Client: The target is the host attachment protein from Algihabitans albus: MKAPVTRIVVADGFRARFFENHGIGQGIRPSDPAELSTPHPPSHEIASDRPGATRDRTGEALHAYAPKIDPKGQEKLKFVAQLGKLLTDQAGRGAYDRLVLVADPKTLGQLREALGKAAQDRIYAELNKDLTQLVEREIVDHLTEIVAL

The starting minibinder is: DRELEREADELNEELEEIMEKYPGLDNKRYEYAIGYYFYFAIKFQRSRDPKKKRLFLNVMKDAFFEAEMVVNQ

Here is the predicted structure of the unmutated complex.
């Protein structure tokens, strides 16, 4: 019988790093994909673009309309929803057996709400720390507080 | 919490039986499993939070089953 595949998500509100462990003593390695981040600047930068004023910003050339009331909060919620959908789709196709979530408390709460049942059922452990800026070795040191790697 | 302590004691006894039956087993997976087991057993003993104690016990169980899997092939 093979060891369970554990997917480890280290996130803040705008970036997620993905690692996986394939059994005790195997350590971690980056998953595929290894990272997810918001591809666009916050919408407050876009609100200053008038029709035809900025060209060759492909994919964003038509952001001529006024921004939403809380663009940073909405961008974070969009990112967390995207992350939740990715993790749920991965769980549904059997890409991992167990899920470990690592984020500051607010982001972790939002992510839990964004996860579908397939991913929620696989949550093995949570760590309420923002570790997104740490190098891999330092992330491992924190993770061994709650998982065997 | 009395149940947690009983579960841990039973698991410790089972692990001791395995270790006595397979002394000096030269296998990396087994060695890591035993190391993680005792690492989290210490965390279990030192924790006062029932939720954390359950988490540590679950990791101890994972390590135990890994060791058991190695010795049973």
């Amino acid at each position: 019988m093979k060891a369970p595949v554990t997917r480890i998500v280290v996130a803040d509100g705008f970036r997620a790093r993905f690692f996986e462990n394939h059994g005790i003593g195997q350590g971690i390695r980056p998953s595929d994909p290894a990272e997810l981040s918001t591809p666009h600047p916050p919408s407050h930068e876009i609100a200053s673009d008038r029709p035809g004023a900025t060209r060759d910003r492909t994919g964003e050339a038509l952001h001529a309309y006024a921004p939403k009331i809380d663009p940073k909060g909405q961008e974070k919620l969009k990112f967390v929803a995207q992350l939740g959908k990715l993790l749920t789709d991965q769980a549904g196709r059997g890409a991992y057996d167990r899920l470990v979530l690592v984020a500051d408390p607010k982001t972790l709460g939002q992510l839990r709400e964004a996860l579908g049942k397939a991913a929620q059922d696989r949550i093995y452990a949570e760590l309420n720390k923002d570790l997104t800026q740490l190098v891999e070795r330092e992330i491992v040191d924190h993770l061994t507080e709650i998982v065997a790697l | 919490d009395r149940e947690l302590e009983r579960e841990a004691d039973e698991l410790n006894e089972e692990l001791e039986e395995i270790m006595e039956k397979y002394p000096g087993l030269d296998n990396k997976r087994y060695e890591y499993a035993i190391g993680y087991y005792f690492y989290f057993a210490i965390k279990f003993q030192r924790s006062r939070d029932p939720k954390k104690k359950r988490l540590f016990l679950n990791v101890m169980k994972d390590a135990f089953f890994e060791a058991e899997m190695v010795v049973n092939q």

Consultant: All structures and effects discussed here are computational predictions about the binding interface, not measurements.

Client: Are the binder mutations Lys43→Phe and Phe56→Ile likely to hurt the interaction with the target?

Consultant: Yes, predicted binding weakens. In the starting design, our baseline, Lys43 rests against target Glu145 and Phe56 grazes it. The variant has no reliable binding pose. Losing a positive charge near that acid could matter, but neither mutation is isolated. The baseline stays.

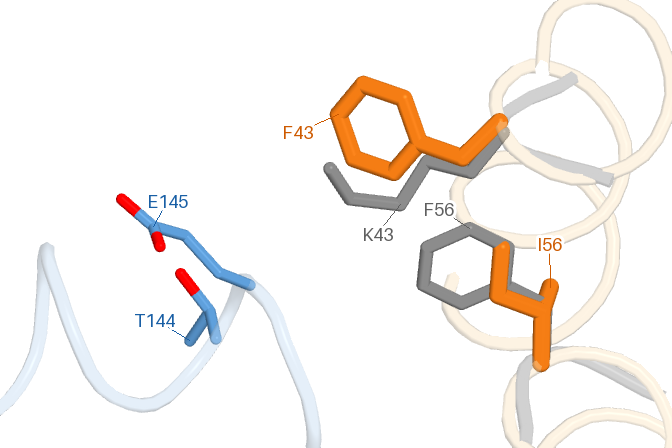
Lys43→Phe and Phe56→Ile on the baseline pose near target Thr144 and Glu145, with old side chains gray, new ones orange and target residues blue. Only one of the repeated predictions is pictured each time, with dashes for its possible hydrogen bonds; the text counts only contacts that most of the models share.

Client: True or false: Asn58→His with Met69→Gly makes this a weaker binder.

Consultant: True, it is predicted to be weaker, so both are dropped. Asn58 brushes target Tyr124 and Met69 lies against target Met1, whereas the variant cannot be placed with confidence. Glycine removes that packing side chain and may also loosen helix 3.

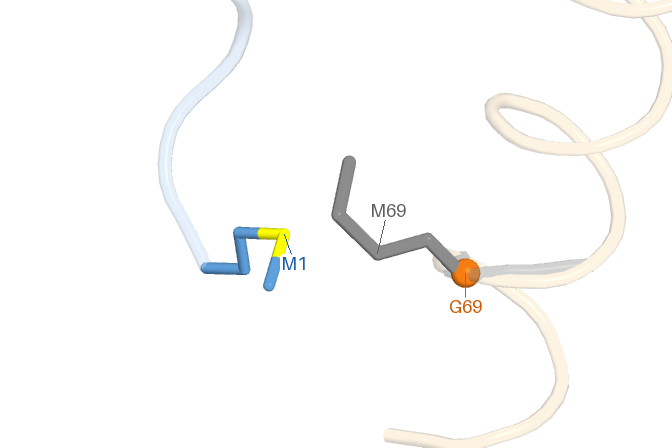
Met69→Gly, overlaid on the baseline pose, beside target Met1.

Client: Following Tyr32→Ile, how does the binder compare with the baseline?

Consultant: It is predicted to bind better and becomes the baseline. Both side chains sit on helix 2 against target Gly25, so the contacts don't explain the gain. Perhaps a compact hydrophobic group fits that loop more comfortably than a large ring.

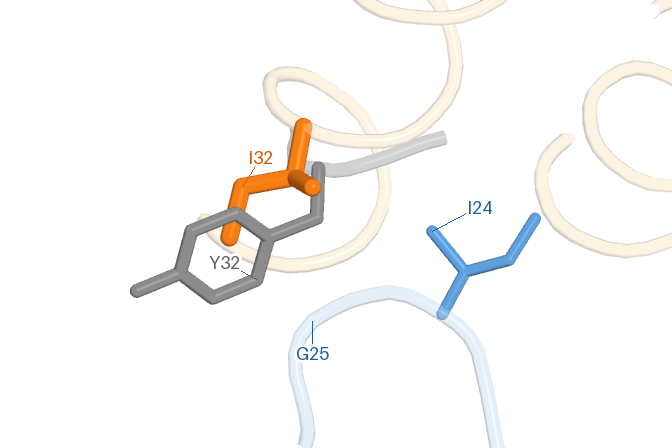
Tyr32→Ile beside target Ile24 and Gly25.

Client: What consequence do Phe56→Leu and Glu66→Arg have for binding?

Consultant: Predicted binding becomes much weaker, and neither is kept. Phe56 only skims target Glu145, while Glu66, on helix 3, leans on target Ile24. No dependable pose emerges afterward. Arginine's length and positive charge may suit that spot poorly, though the leucine could contribute.

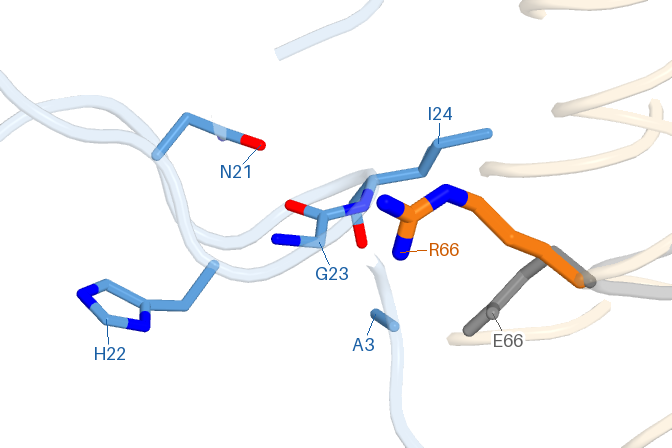
Glu66→Arg, overlaid on the baseline pose, near target Ala3, Asn21, His22, Gly23 and Ile24.

Client: Is Tyr36→Ile likely to hurt the interaction?

Consultant: Yes, severely in the prediction, so tyrosine stays. From helix 2, it packs against target Ile24, Ala148 and Leu149 and hydrogen-bonds to the Leu149 backbone. With isoleucine there is no convincing pose. This baseline may rely on contacts that a short, branched, nonpolar side chain cannot supply.

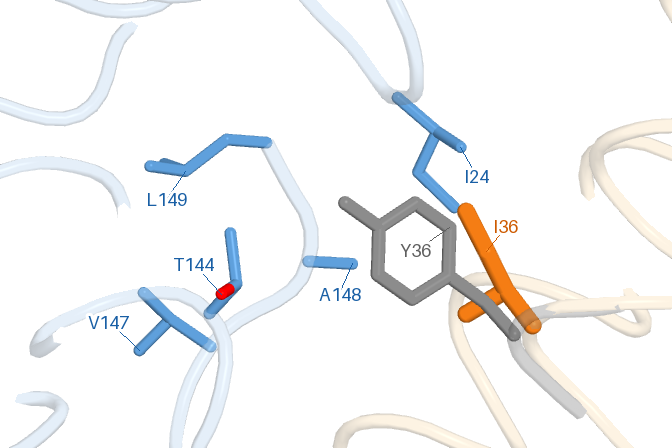
Tyr36→Ile among target Ile24, Thr144, Val147, Ala148 and Leu149.

Client: True or false: Glu17→Asp with Gly35→Gln weakens binding.

Consultant: True, modelled binding falls and the pose becomes uncertain. Neither Glu17 on helix 1 nor Gly35 on helix 2 touches the target steadily, so contacts offer no explanation. An effect on the binder's own fold is possible. The baseline stands.

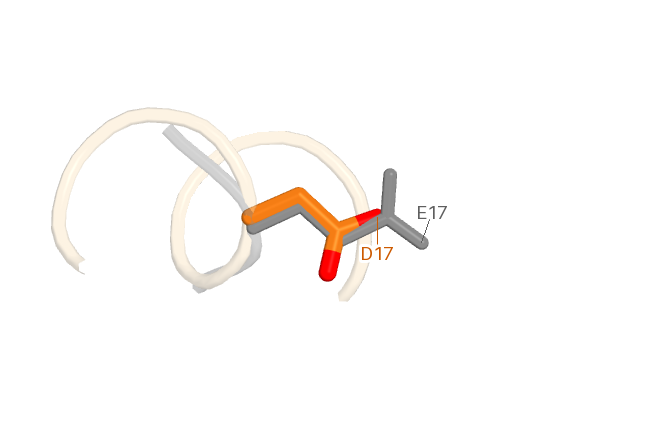
Glu17→Asp, with no target residue near enough to show.

Client: After Asp26→Glu and Gln45→Lys, how does the binder compare?

Consultant: It is expected to bind better, and both carry forward. Position 26 is in a binder loop and 45 is on helix 2, and neither makes lasting target contact before or after. Any benefit is presumably indirect, perhaps through conformation or overall charge.

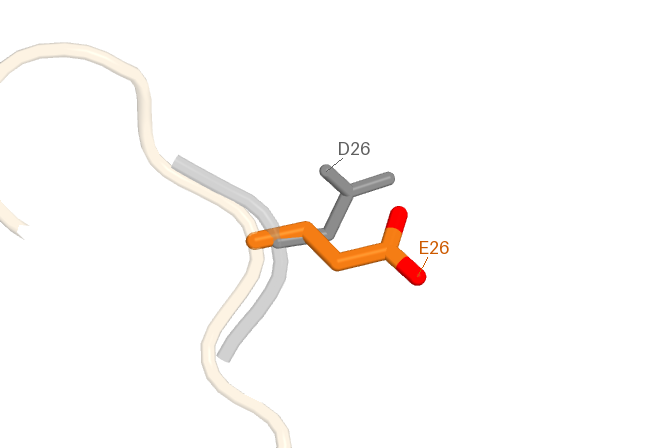
Asp26→Glu, with no target residue within drawing range.

Client: What do Arg54→Gln and Glu66→Gln do to binding?

Consultant: They strengthen it in the prediction, giving a new baseline. Position 54 stays clear of the target. Gln66 keeps the packing on target Ile24 and adds a hydrogen bond to its backbone, plausibly because an amide can donate one where a carboxylate cannot. Binder Ile32 and Ala33 also reach that isoleucine, and Arg29 meets target Gln26, although binder Asp62 loses its bond to target Tyr124.

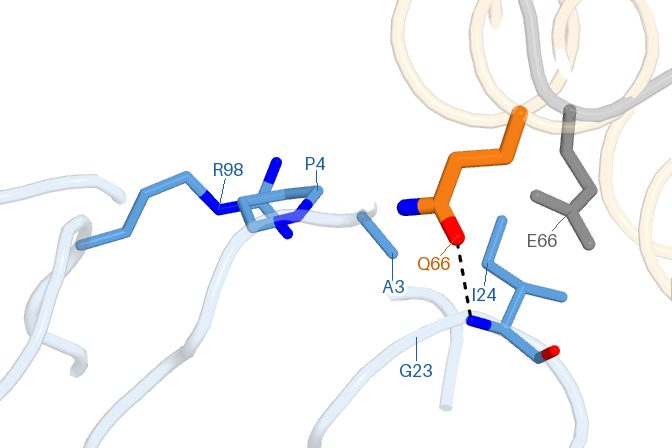
Glu66→Gln near target Ala3, Pro4, Gly23, Ile24 and Arg98.

Client: Are Arg29→Phe and Asp62→Ser likely to do harm?

Consultant: Yes, the predicted loss is large, and both are discarded. Arg29 hydrogen-bonds to target Gln26, and Asp62 forms a salt bridge with target Arg98. The replacements lack the chemistry to reproduce those interactions, which may be why no trustworthy pose remains.

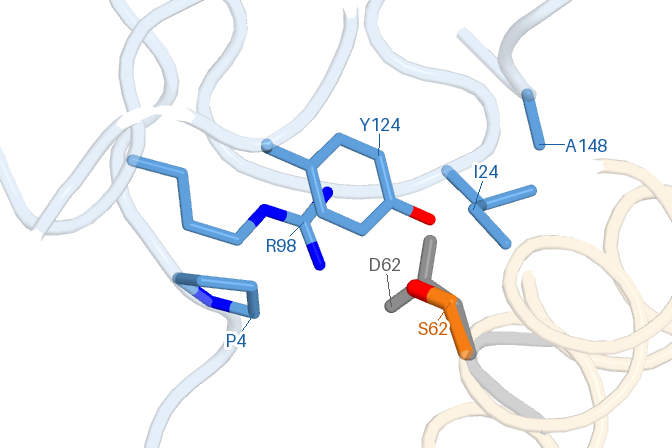
Asp62→Ser, overlaid on the baseline pose, near target Pro4, Ile24, Arg98, Tyr124 and Ala148.

Client: True or false: Leu55→Tyr with Gln66→Met gives a weaker binder.

Consultant: True, far weaker by prediction, so the baseline holds. Leu55 nestles against target Ile146, and Gln66 bonds to the target's Ile24 backbone. The variant finds no clear placement. Tyrosine may crowd the first site, and methionine cannot donate the hydrogen bond at the second.

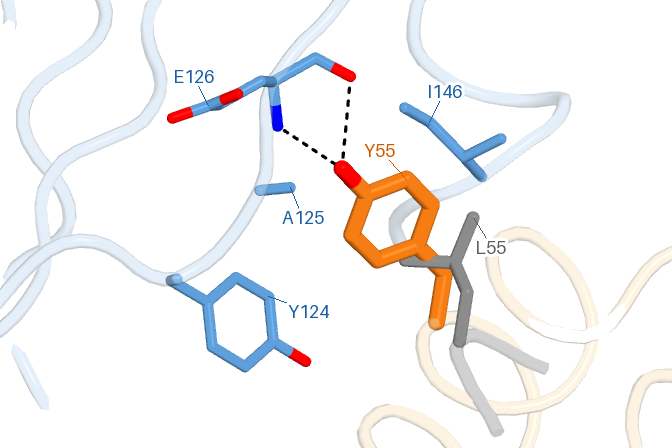
Leu55→Tyr near target Tyr124, Ala125, Glu126 and Ile146.

Client: Following Phe65→Gln and Gln66→Ser, how does it compare with the baseline?

Consultant: It is computed to bind worse, and neither is retained. Phe65 packs against target Met1, but Gln65 makes no steady contact. Ser66 loses the backbone bond and hardly reaches target Ile24, which binder Ile32 and Ala33 also leave. Binder Asp62 regains its bond to target Tyr124, apparently too little to compensate.

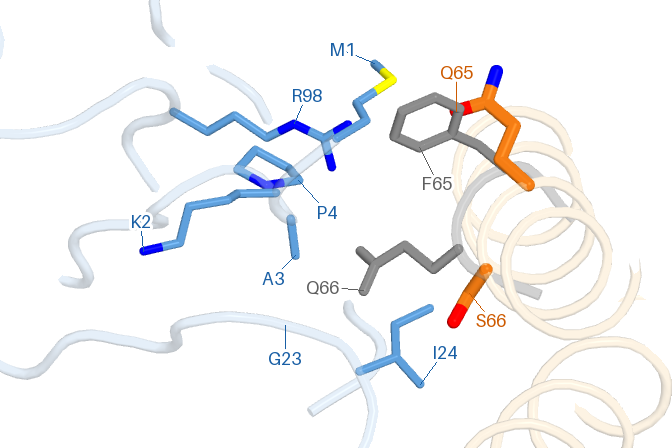
Gln66→Ser and Phe65→Gln near target Met1, Lys2, Ala3, Pro4, Gly23, Ile24 and Arg98.

Client: What consequence do Ile32→Tyr and Gln66→Glu have?

Consultant: Predicted binding becomes much weaker, so Ile32 and Gln66 stay. Both mutations restore starting residues. Tyr32 keeps target Gly25 but loses Ile24, while Glu66 touches that isoleucine without bonding to its backbone. Helix 3 gains contacts around target Tyr124, yet the grip on the Ile24 loop seems to count for more here.

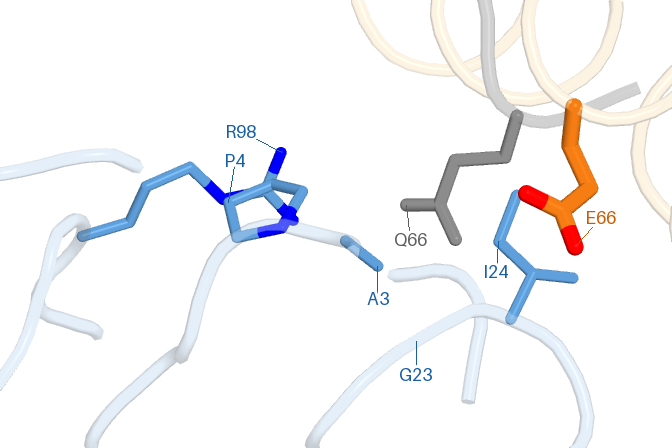
Gln66→Glu near target Ala3, Pro4, Gly23, Ile24 and Arg98.

Client: Are Tyr39→Lys and Val59→Asn likely to hurt the interaction?

Consultant: No, they should help, and this design becomes the baseline. Tyr39 hydrogen-bonds to target Glu145, whereas Lys39 forms a salt bridge with it and bonds to the target's Thr144 backbone. Val59 merely packs against target Val147. Asn59 keeps that and adds hydrogen bonds to target Tyr124 and the backbones of Ile146 and Ala148. Exposed backbone probably welcomes these polar partners, though the credit can't be divided. Meanwhile, binder Arg29 gains a bond to the target's Ile24 backbone as Gln66 loses its own.

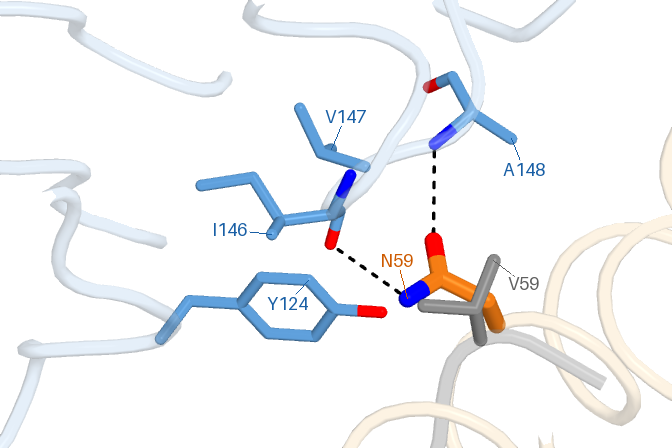
Val59→Asn among target Tyr124, Ile146, Val147 and Ala148.

Client: True or false: Ala33→Ser with Phe65→Tyr weakens binding.

Consultant: False, predicted binding barely shifts, and the baseline is unchanged. Alanine and serine alike just graze target Ile24, and Tyr65 gives up only faint contact with target Met1 and Lys2. The bond to the target's Ile24 backbone passes from binder Arg29 back to Gln66, possibly an even trade.

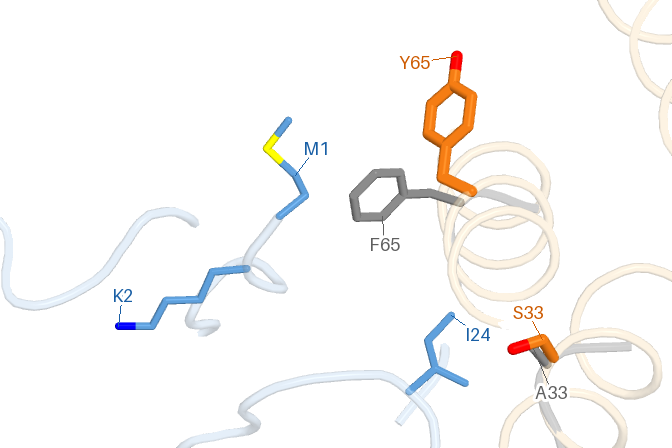
Phe65→Tyr and Ala33→Ser near target Met1, Lys2 and Ile24.

Client: After Phe56→Trp and Asp62→Glu, how does the binder compare?

Consultant: It is predicted to bind comparably, so neither is adopted. Like aspartate, Glu62 touches target Ile24 and pairs with Arg98, suggesting that either acid serves. Trp56 packs against target Glu145 and Ile146, where phenylalanine hardly reaches. That may be offset by binder Leu55 leaving Ile146 and binder Arg29 losing its loop contacts.

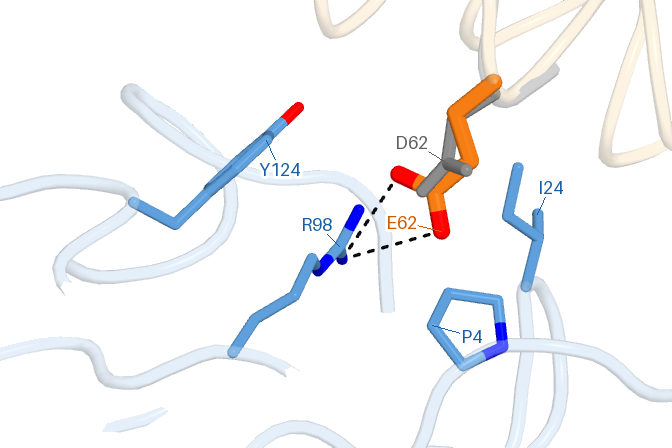
Asp62→Glu near target Pro4, Ile24, Arg98 and Tyr124.

Client: What effect do Tyr36→Glu and Gln66→Thr have?

Consultant: Essentially none is predicted, and the baseline stays. Thr66 preserves the packing on target Ile24. Glu36 retains only target Ala148, giving up Ile24, Thr144, Leu149 and the backbone bond. Those losses don't explain an even result. Perhaps, with Lys39 and Asn59 in place, the binder depends less on Tyr36 than it did when isoleucine was tried.

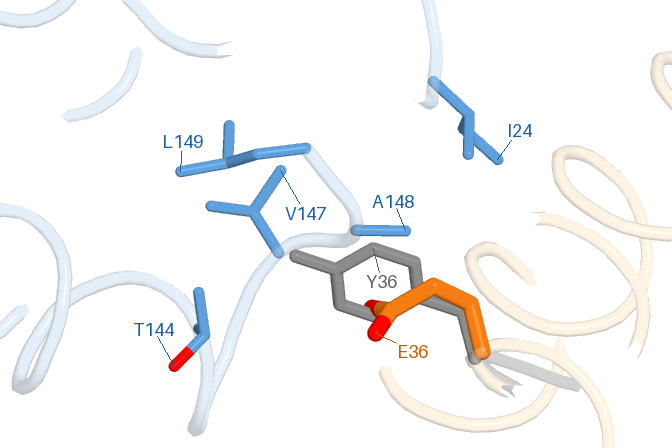
Tyr36→Glu among target Ile24, Thr144, Val147, Ala148 and Leu149.

Client: Are Tyr36→Phe and Asn59→His likely to be damaging?

Consultant: Yes, predicted binding drops sharply, with no credible pose, and both are set aside. Phenylalanine lacks the hydroxyl that bonds to target Leu149, and histidine may not fit asparagine's network around target Tyr124, Ile146 and Ala148. Since the Glu36 design tolerates losing the Leu149 bond, His59 is the likelier cause, though it isn't isolated.

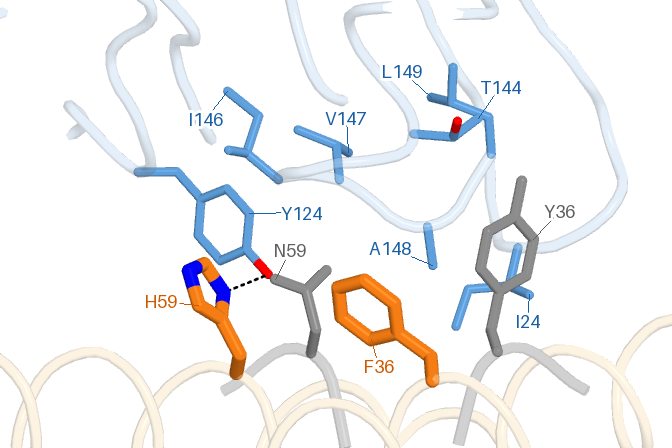
Tyr36→Phe and Asn59→His near target Ile24, Tyr124, Thr144 and Ile146 through Leu149.

Client: True or false: Lys43→Leu with Met69→Leu makes a weaker binder.

Consultant: False, it is predicted to be stronger, and both are kept. Met69 only brushes target Met1, while Leu69 packs against Met1, Lys2 and Ala3. Leu43 leaves the interface, and binder positions 43 and 39 both lose their salt bridges to target Glu145. Binder Ile32 and Ala33 return to target Ile24, and Asn58 gains a backbone hydrogen bond with target Tyr124. These gains appear to outweigh the lost charge pairs.

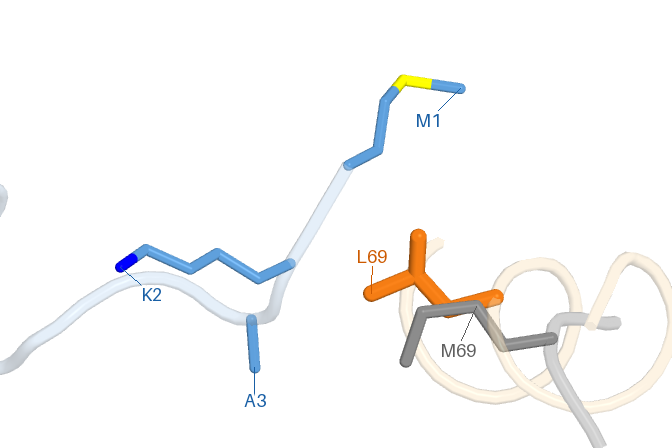
Met69→Leu beside target Met1, Lys2 and Ala3.

Client: Which design is best overall?

Consultant: That last one, which has a confidently modelled interface and is predicted to bind far better than the start: DRELEREADELNEELEEIMEKYPGLENKRYEIAIGYYFKFAILFKRSRDPKKKQLFLNNMKDAFFQAELVVNQ

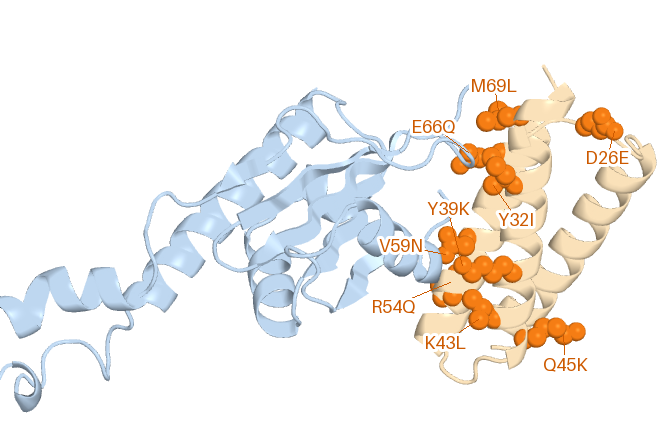
The final complex, with the target pale blue, the binder pale orange and side chains that differ from the start as orange spheres.

Client: What does this target want from a binder?

Consultant: The predictions favor helices 2 and 3 combining hydrophobic packing with hydrogen bonds to the target's backbone. Along the target's C-terminal stretch, Thr144 to Leu149, binder Tyr36, Phe40 and Leu55 supply the packing, while Lys39 and the small amide of Asn59 reach the backbone. Asn59 also engages target Tyr124.

At the target's Ile24 loop, they favor compact Ile32, with Arg29 and Gln66 as hydrogen-bond donors. An acid at binder position 62 suits target Arg98, and Leu69 covers the target's N-terminus. Salt bridges to target Glu145 look dispensable.

The clearest things to avoid are tyrosine at 32 and isoleucine at 36, although a design with glutamate at 36 holds level once Lys39 and Asn59 are present. Judging only from paired mutations, the predictions also disfavor histidine at 59, tyrosine at 55, glycine at 69, losing the acid at 62, and arginine, glutamate, methionine or serine at 66.